The target is subunit S of a bacterial type I restriction-modification system, or possibly one domain of it: MVTEKQIKRCNAQLLFASNIRRIRLEKGFTQERVAELADLHTNYVSSVERGERNISICNIERIAFALDVPMSRLLEAV

The starting binder is an antibody Fv with a heavy chain (HC) and a light chain (LC): VH: EVKLVESGPELKKPGETVKISCKASGFTSTKATMNWVKQAPGKGLKWMGWIFISDGKPTYADDFKGRFAFSLETSASTAYLQINNLKNEDTATYFCARRGYGPNRKIYWGQGTTLTVSS VL: DIVMTQAPATLSVTPGDRVSLSCRASQSIKTYLYWYQQKSHESPRLLLKYASTPLSGIPSRFSGSGSGSDFTLTINSVEPEDVGMYYCQNTATAIQTFGGGTKLEIK

Co-folded model of the target and the binder:
């Protein structure tokens, strides 16, 4: 039997992960640079990009600042 | 008060070197890039590149790979643009620009440094 | 590099006119575009971010529209103080090129 935690990666987490990785690479940043600009730990950004975190709205704002995009862009479908 | 103050006007001859400074004051975070922008007399703005304040790693636009170097003072409060082997076409105003921290994301500009290169 | 093309090069208008300044990118930049104003002998001033979002303190007569590769800065009712140069800038990629600019002048 699979636990709720083991299978709960909502579509938003995966969408967000994909969007920040794509935009980060387009802008030429490492995860380390994004974390620095967002005032977050590199391991946090790395785990977000793997879809492993249910990110808070405040941390979405920090990452949007680091990537220089509106917060809405990070949640848009490709 | 948050501001960028650039060094004063420069008059140089071809073949010389110039180093323009941009001193940042009033910023509460070093988590930014410093951008350099060239504007030749009567011409538009041309983005030269940027440097990460945290570790001094620069990125240059293609037209500025070579004779141009971005660097930082050890404290990282002052950024430098160095131009080696000056040419007449380097005559321009050079701006530094930096994004402020926070949700407003305002961009601060230096006042510009006028460089004249003439024989 | 993404090439940013602005048109017209010069725009001569009468105060009160509604004017539109064009900026085109050589490939899609979605909405990753800044608009700047530069008055004579001054540093550039950022007007709009993300193609259409005004900064605090920008007069409401300034608006932006467009996405992808075609963008427009609109001044709904030009005032004499709006004379100057207007630049668009790509912010979608590592190399953040400016357009050539549009000069706005009063007849």
């Amino acid at each position: 039997m699979v636990t709720e935690k083991q299978i709960k990666r909502c579509n938003a987490q995966l969408l967000f992960a994909s969007n920040i990785r794509r935009i980060r690479l387009e802008k030429g940043f490492t995860q380390e640079r994004v974390a620095e600009l967002a005032d977050l730990h590199t391991n946090y950004v790395s785990s977000v990009e793997r879809g492993e975190r249910n990110i808070s709205i405040c941390n979405i704002e920090r990452i949007a600042f680091a990537l220089d995009v509106p917060m809405s862009r990070l949640l848009e479908a490709v | 008060e948050v501001k960028l103050v650039e060094s004063g006007p420069e008059l140089k001859k071809p073949g010389e070197t110039v180093k323009i400074s941009c001193k940042a004051s009033g910023f509460t975070s070093t988590k930014a890039t410093m951008n350099w922008v060239k504007q030749a007399p009567g011409k538009g703005l041309k983005w030269m590149g940027w440097i990460f304040i945290s570790d001094g790693k620069p990125t240059y636009a293609d037209d500025f790979k070579g004779r141009f170097a971005f660097s930082l003072e050890t404290s990282a409060s002052t950024a430098y643009l160095q131009i080696n082997n000056l040419k007449n076409e380097d005559t321009a105003t050079y701006f530094c620009a930096r994004r402020g921290y926070g949700p407003n994301r305002k961009i601060y500009w230096g006042q510009g440094t006028t460089l004249t290169v003439s024989s | 590099d993404i090439v940013m093309t602005q048109a017209p090069a010069t725009l001569s208008v009468t105060p009160g006119d509604r004017v539109s300044l064009s900026c085109r990118a050589s490939q899609s930049i979605k909405t990753y575009l800044y608009w700047y104003q530069q008055k004579s002998h001054e540093s550039p001033r950022l007007l709009l971010k993300y193609a259409s979002t005004p900064l605090s303190g920008i007069p409401s007569r300034f608006s932006g529209s467009g996405s992808g590769s075609d963008f427009t800065l609109t001044i709904n009712s030009v005032e004499p103080e709006d004379v100057g140069m207007y630049y668009c800038q790509n912010t979608a990629t590592a190399i953040q090129t400016f357009g050539g600019g549009t000069k706005l002048e009063i007849k």

The site comprises helical target residues (Glu26, Lys27, Arg33, Glu36, Leu37, Ala64, Phe65, Ala66 and Arg73) and loop residues (Gly28, Phe29, Asp39, Asp68, Val69 and Pro70). Numbering runs sequentially along each chain, and binder residues carry the prefix HC or LC. All structures and binding changes described here come from computation, with nothing measured at the bench.

In the starting model, HC Trp50 and HC Phe52 rest against target Phe29, while HC Lys31, HC Ser54 and HC Asp55 make polar contacts with Asp39, Glu36 and Arg33, respectively. CDR-H3 gathers around target Phe65, and the light chain meets Lys27 and the stretch from Asp68 to Arg73. Each round alters the incumbent, the best design so far, and is judged against it.

Round 1 makes the change LC Y32K, and predicted binding is greatly reduced. In the starting design this CDR-L1 tyrosine lies against target Val69 and Arg73. The lysine variant has no reliable docking, so its contacts cannot be read. A plausible explanation is that it gives up the ring's packing while bringing a positive charge close to Arg73.

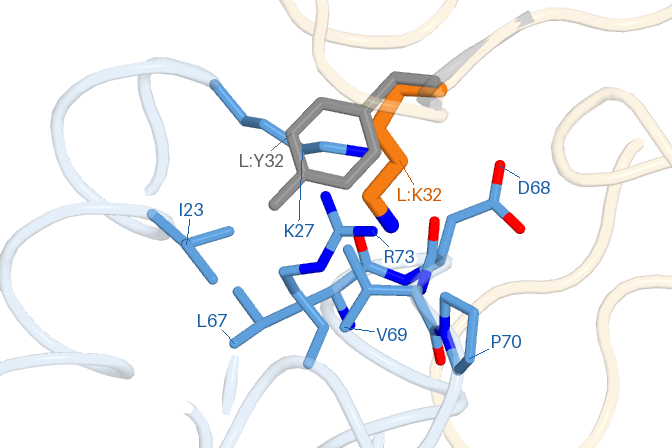
LC Y32K is overlaid on the earlier pose near target Lys27, Val69 and Arg73, with the old side chain in gray, the new one in orange and target residues in blue. Dashes in these pictures mark polar contacts in a single prediction; only those that persist from model to model count as bonds in the text.

Round 2 combines HC F52V/LC Y50L and yields a much poorer predicted binder. HC Phe52, in CDR-H2, had covered target Phe29, Arg33 and Leu37, and LC Tyr50, in CDR-L2, had covered Val69 and Pro70. Both replacements remain hydrophobic but exchange a flat ring for a smaller, branched side chain. The model cannot place this variant with confidence, and the loss cannot be divided between the two changes.

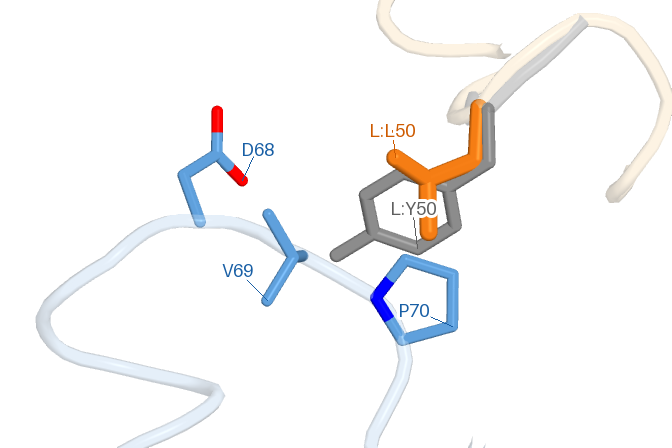
LC Y50L is superimposed on the earlier pose beside target Asp68, Val69 and Pro70.

With HC R105H/LC Y32F in round 3, predicted binding is reduced. HC Arg105, in CDR-H3, had lain against target Phe65 and hydrogen-bonded to the backbone of Val69. Histidine is shorter and mostly uncharged, while phenylalanine at LC 32 keeps the ring that met Val69 and Arg73 but lacks its hydroxyl. No dependable pose emerges, and either change could be responsible.

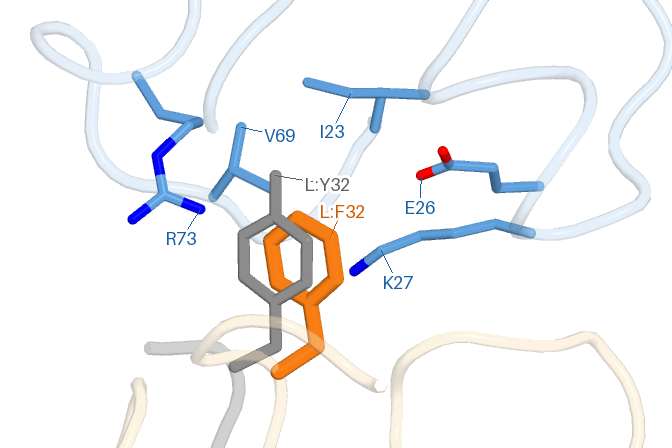
LC Y32F is shown with nearby target residues, including Lys27, Val69 and Arg73.

The round 4 variant, HC F52Y/HC Y101G, is a poorer predicted binder. It adds a hydroxyl to the ring facing target Phe29, Arg33 and Leu37, and removes the CDR-H3 side chain that touched Phe65. Glycine may also loosen that loop. The docking is again uncertain, leaving both effects as conjecture.

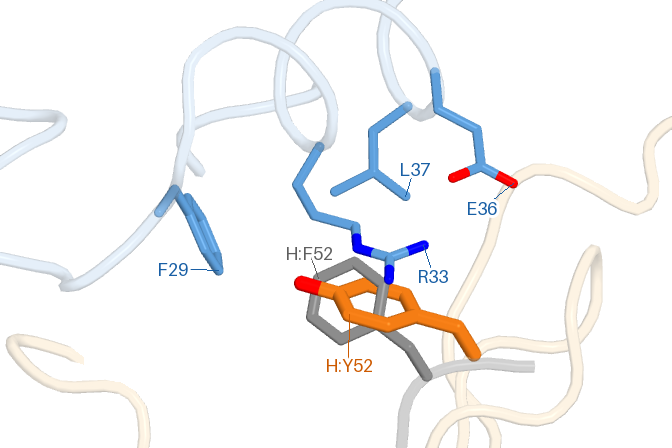
HC F52Y is shown with target Phe29, Arg33, Glu36 and Leu37.

Round 5 tests HC F52S alone, and predicted binding is essentially unchanged. Serine gives up the ring's contacts with target Phe29, Arg33 and Leu37 and only grazes Glu36. HC Asp55 also loses its salt bridge to Arg33, and HC Lys31 its packing on Glu36. However, HC Tyr101 gains a hydrogen bond to target Glu61 and HC Arg105 reaches Ala64, which may compensate. The ring at HC 52 is thus dispensable in this background, which cautions against blaming that position for rounds 2 and 4. The starting design remains the incumbent.

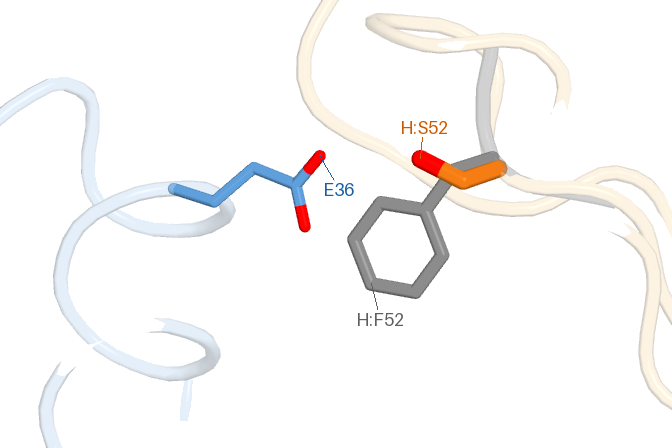
HC F52S is shown near target Glu36, with the old binder overlaid on the new pose.

Round 6 introduces HC G100V/LC K30S, and predicted binding is greatly improved. LC Lys30, in CDR-L1, had sat close to the like-charged target Arg22. Serine removes that apparent repulsion and lightly touches Arg73. In CDR-H3, HC Gly100 had only brushed Phe65, and valine makes no persistent target contact, so any benefit from it is probably indirect, perhaps through restricting the loop's shape.

The surrounding interface shifts as well. HC Tyr101 now packs against target Leu37 and Ala66, and HC Ser54 hydrogen-bonds to Arg33, while HC Arg99 loses its contacts with Phe65 and HC Lys31 its salt bridge to Asp39. Neither change is tested alone, so the credit belongs to the pair, and both are carried forward in the new incumbent.

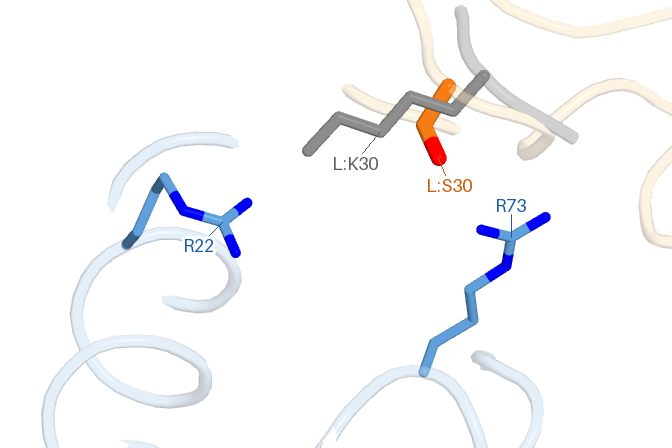
LC K30S is shown with target Arg22 and Arg73.

LC Y50R, in round 7, gives a much poorer predicted binder. The incumbent's tyrosine hydrogen-bonds to target Asp68 and lies across Asp68, Val69 and Pro70. Arginine could in principle pair with the aspartate, but the variant finds no trustworthy pose. A long, flexible, charged side chain seems a poor substitute for a ring on this partly nonpolar surface.

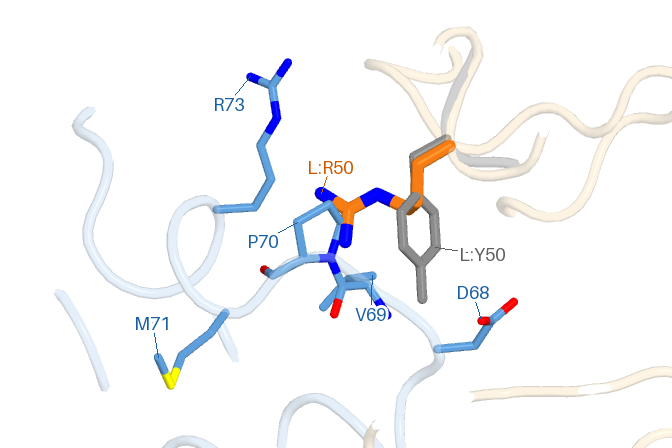
LC Y50R is laid onto the earlier pose among target Asp68, Val69, Pro70 and Arg73.

Round 8 places LC Y50V at the same position, and predicted binding is sharply reduced. Valine retains contact with target Pro70 but loses Val69 and both the packing and the hydrogen bond at Asp68. HC Tyr101 also leaves Ala66, and HC Arg105 leaves Phe65. New salt bridges from HC Lys31 to Asp39 and from HC Arg105 to Asp68 do not make up the difference. Together with round 7, this suggests that the position needs tyrosine's combination of a broad face and a hydrogen-bonding tip. It also makes LC Y50L a likely contributor in round 2.

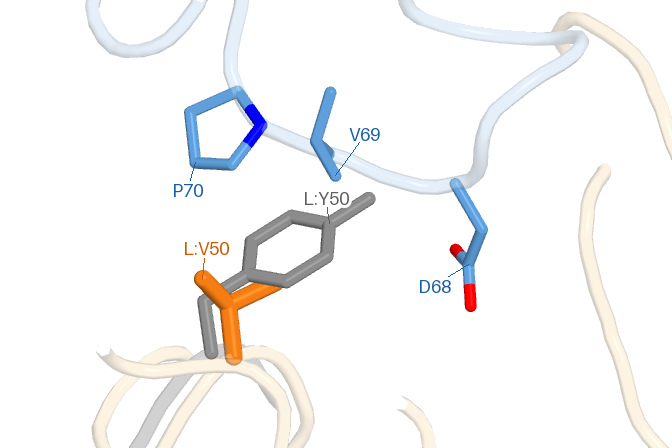
LC Y50V is shown against target Asp68, Val69 and Pro70.

In round 9, LC Y32D produces a better predicted binder. Aspartate trades the tyrosine's packing on target Val69 and Arg73 for a salt bridge with Arg73, and HC Lys31 regains its salt bridge to Asp39. Both lysine and aspartate remove the ring here, yet their outcomes are opposite. Although they are tested in different backgrounds, the contrast points to charge complementarity with Arg73. LC Asp32 joins the incumbent.

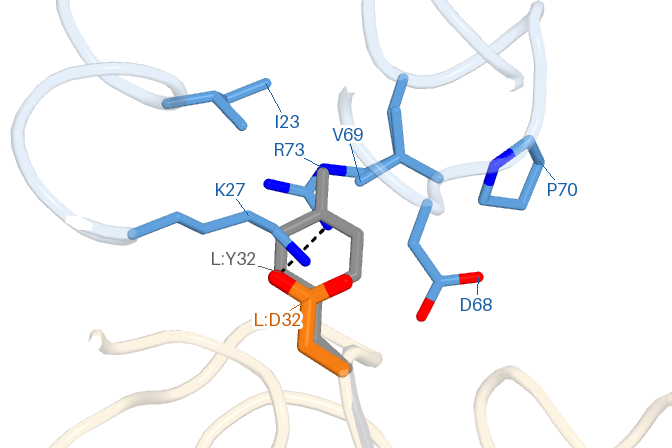
LC Y32D is shown with target residues including Lys27, Val69 and Arg73.

Predicted binding is about the same after LC P54L in round 10. Neither proline nor leucine at this CDR-L2 position makes a lasting contact with the target, so the new side chain has little opportunity to contribute. The change is not retained.

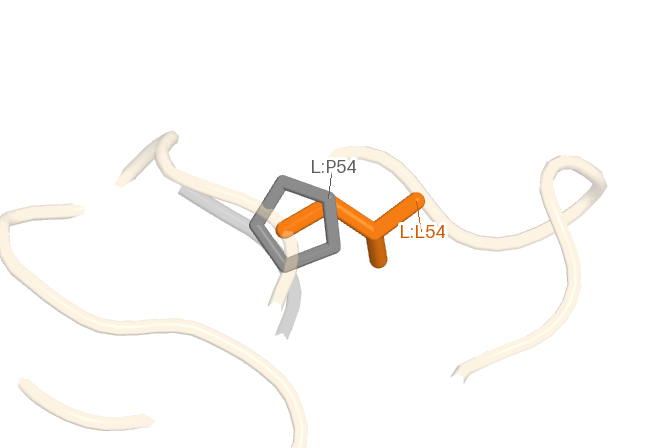
LC P54L is shown with no target residue close enough to be drawn.

Round 11 makes HC R99K and leaves predicted binding effectively unchanged. Like the arginine it replaces in CDR-H3, lysine packs against target Asp68 and forms a salt bridge with it. A positive charge on a long side chain appears sufficient, with no special need for the guanidinium group. The incumbent keeps arginine.

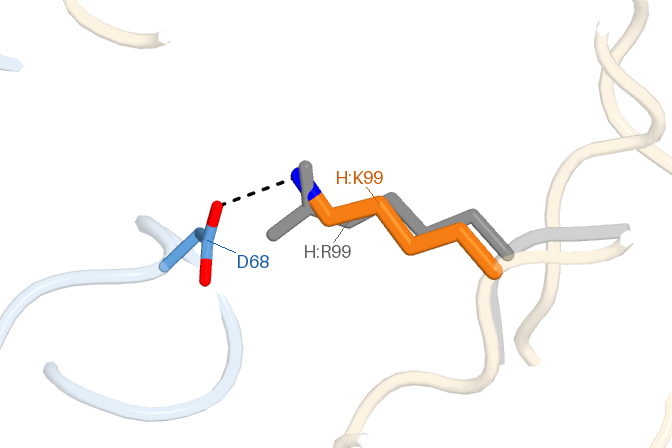
HC R99K is shown beside target Asp68.

HC F52K/HC R105Y, the pair in round 12, makes a far poorer predicted binder. Lysine replaces the ring on target Phe29, Arg33 and Leu37, potentially setting a positive charge beside Arg33, and tyrosine replaces the arginine lying on Phe65. Since serine was tolerated at HC 52 earlier, the added charge or the change at HC 105 is a likelier cause than the missing ring alone. With no credible pose and no single variants, these possibilities remain unresolved.

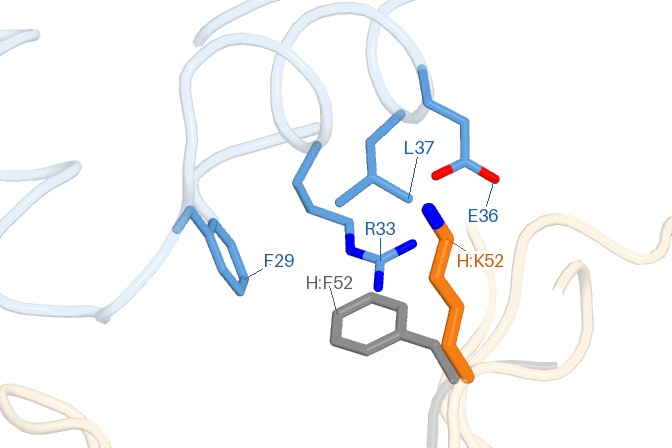
HC F52K is superimposed on the earlier pose near target Phe29, Arg33, Glu36 and Leu37.

Round 13 applies HC Y101F/LC D32Y, and predicted binding is reduced. Phenylalanine preserves the tyrosine's packing on target Phe29, Leu37 and Ala66. At LC 32, the restored tyrosine returns to Val69 and Arg73 at the expense of the salt bridge. Because this reverses the change from round 9, it probably explains the decline, although a cost from losing the HC Tyr101 hydroxyl cannot be excluded.

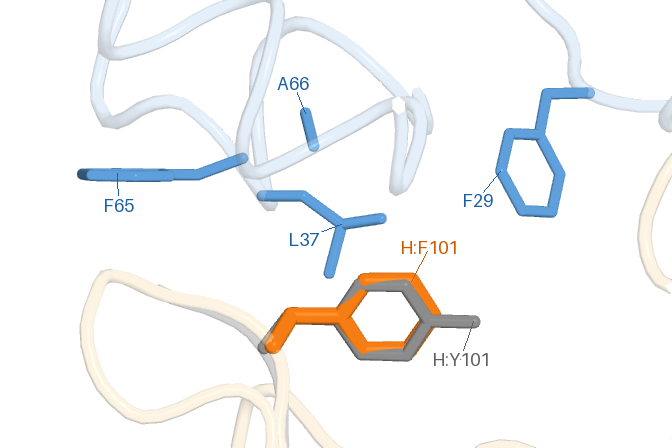
HC Y101F is shown with target Phe29, Leu37, Phe65 and Ala66.

With HC P103R in round 14, predicted binding is much as before. The CDR-H3 proline rests on target Phe65, whereas arginine makes no stable target contact. That packing appears to contribute little, and the incumbent stands.

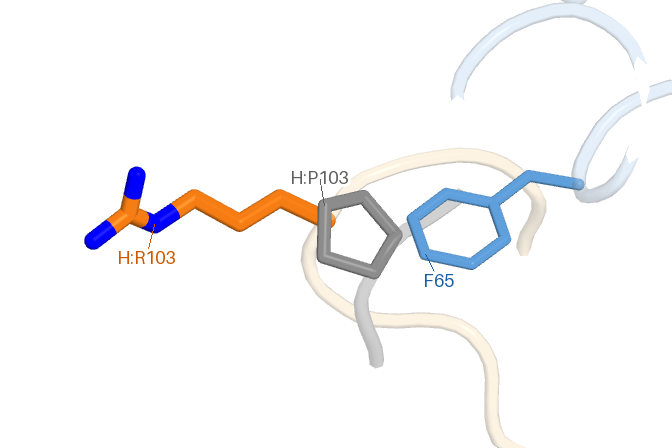
HC P103R is shown near target Phe65.

Round 15 joins HC P103R/LC P54L and gives a comparable predicted binder. Arginine only skims target Phe65, where proline had packed, and LC 54 stays out of steady contact. HC Lys31 gains packing on Glu36 and Asp39, and LC Tyr34 on Asp68, without an evident benefit. The two individually neutral changes remain neutral together and are not adopted.

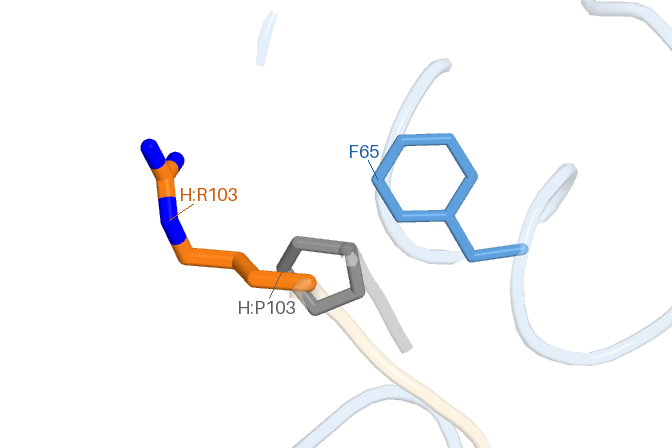
HC P103R, from the double variant, is shown beside target Phe65.

LC L55V, in round 16, also leaves predicted binding about level. Neither leucine nor the shorter valine at this CDR-L2 position engages the target consistently, and the incumbent is retained.

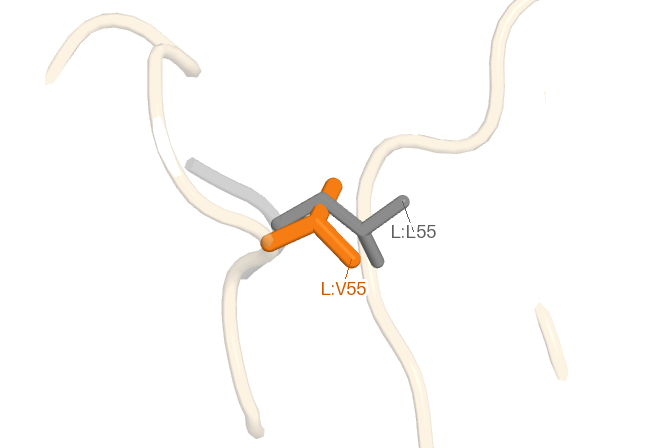
LC L55V is shown without target residues, as none lies near enough to be drawn.

The best design overall is therefore the round 9 incumbent, which carries HC G100V/LC K30S/LC Y32D. It is a far better predicted binder than the starting design, and its interface is modelled with confidence.

Its sequences are: VH: EVKLVESGPELKKPGETVKISCKASGFTSTKATMNWVKQAPGKGLKWMGWIFISDGKPTYADDFKGRFAFSLETSASTAYLQINNLKNEDTATYFCARRVYGPNRKIYWGQGTTLTVSS VL: DIVMTQAPATLSVTPGDRVSLSCRASQSISTDLYWYQQKSHESPRLLLKYASTPLSGIPSRFSGSGSGSDFTLTINSVEPEDVGMYYCQNTATAIQTFGGGTKLEIK

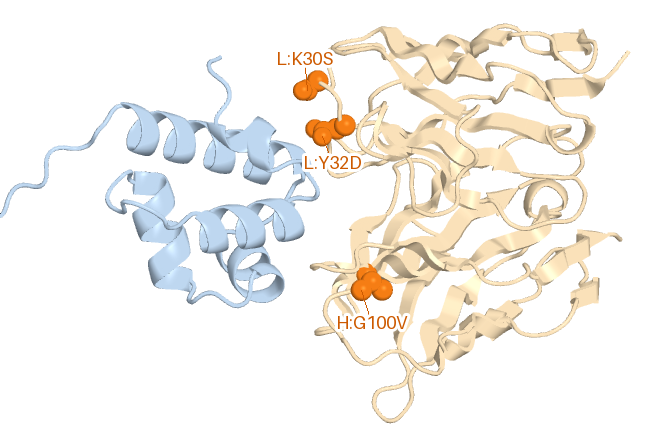
The final complex is shown with the target in pale blue, the binder in pale orange and the side chains that differ from the start as orange spheres.

The predictions favor a binder that answers the target's Arg73 with acidic and small polar side chains: aspartate at LC 32 forms a salt bridge, and serine at LC 30 adds a hydrogen bond in the final model. Lysine is best avoided at both positions, although the evidence at LC 30 is tied to the accompanying valine at HC 100. The Asp68–Pro70 loop favors tyrosine at LC 50, where arginine and valine both greatly reduce predicted binding. Asp68 also accepts a hydrogen bond from LC Tyr34 and a salt bridge from either arginine or lysine at HC 99.

The nonpolar surface of target Phe29, Leu37 and Ala66 is covered by aromatic side chains at HC 50, HC 52 and HC 101, though serine is tolerated at HC 52 in the starting background. HC Lys31, HC Ser54 and HC Asp55 complement the neighboring Asp39, Glu36 and Arg33, but are not varied. Arginine at HC 105, against Phe65, is the cautious choice, since its replacements appear only in pairs with reduced predicted binding. The changes tried at HC 103, LC 54 and LC 55 make little difference, so the predictions favor matching charge around CDR-L1 while preserving the tyrosine that spans Asp68, Val69 and Pro70.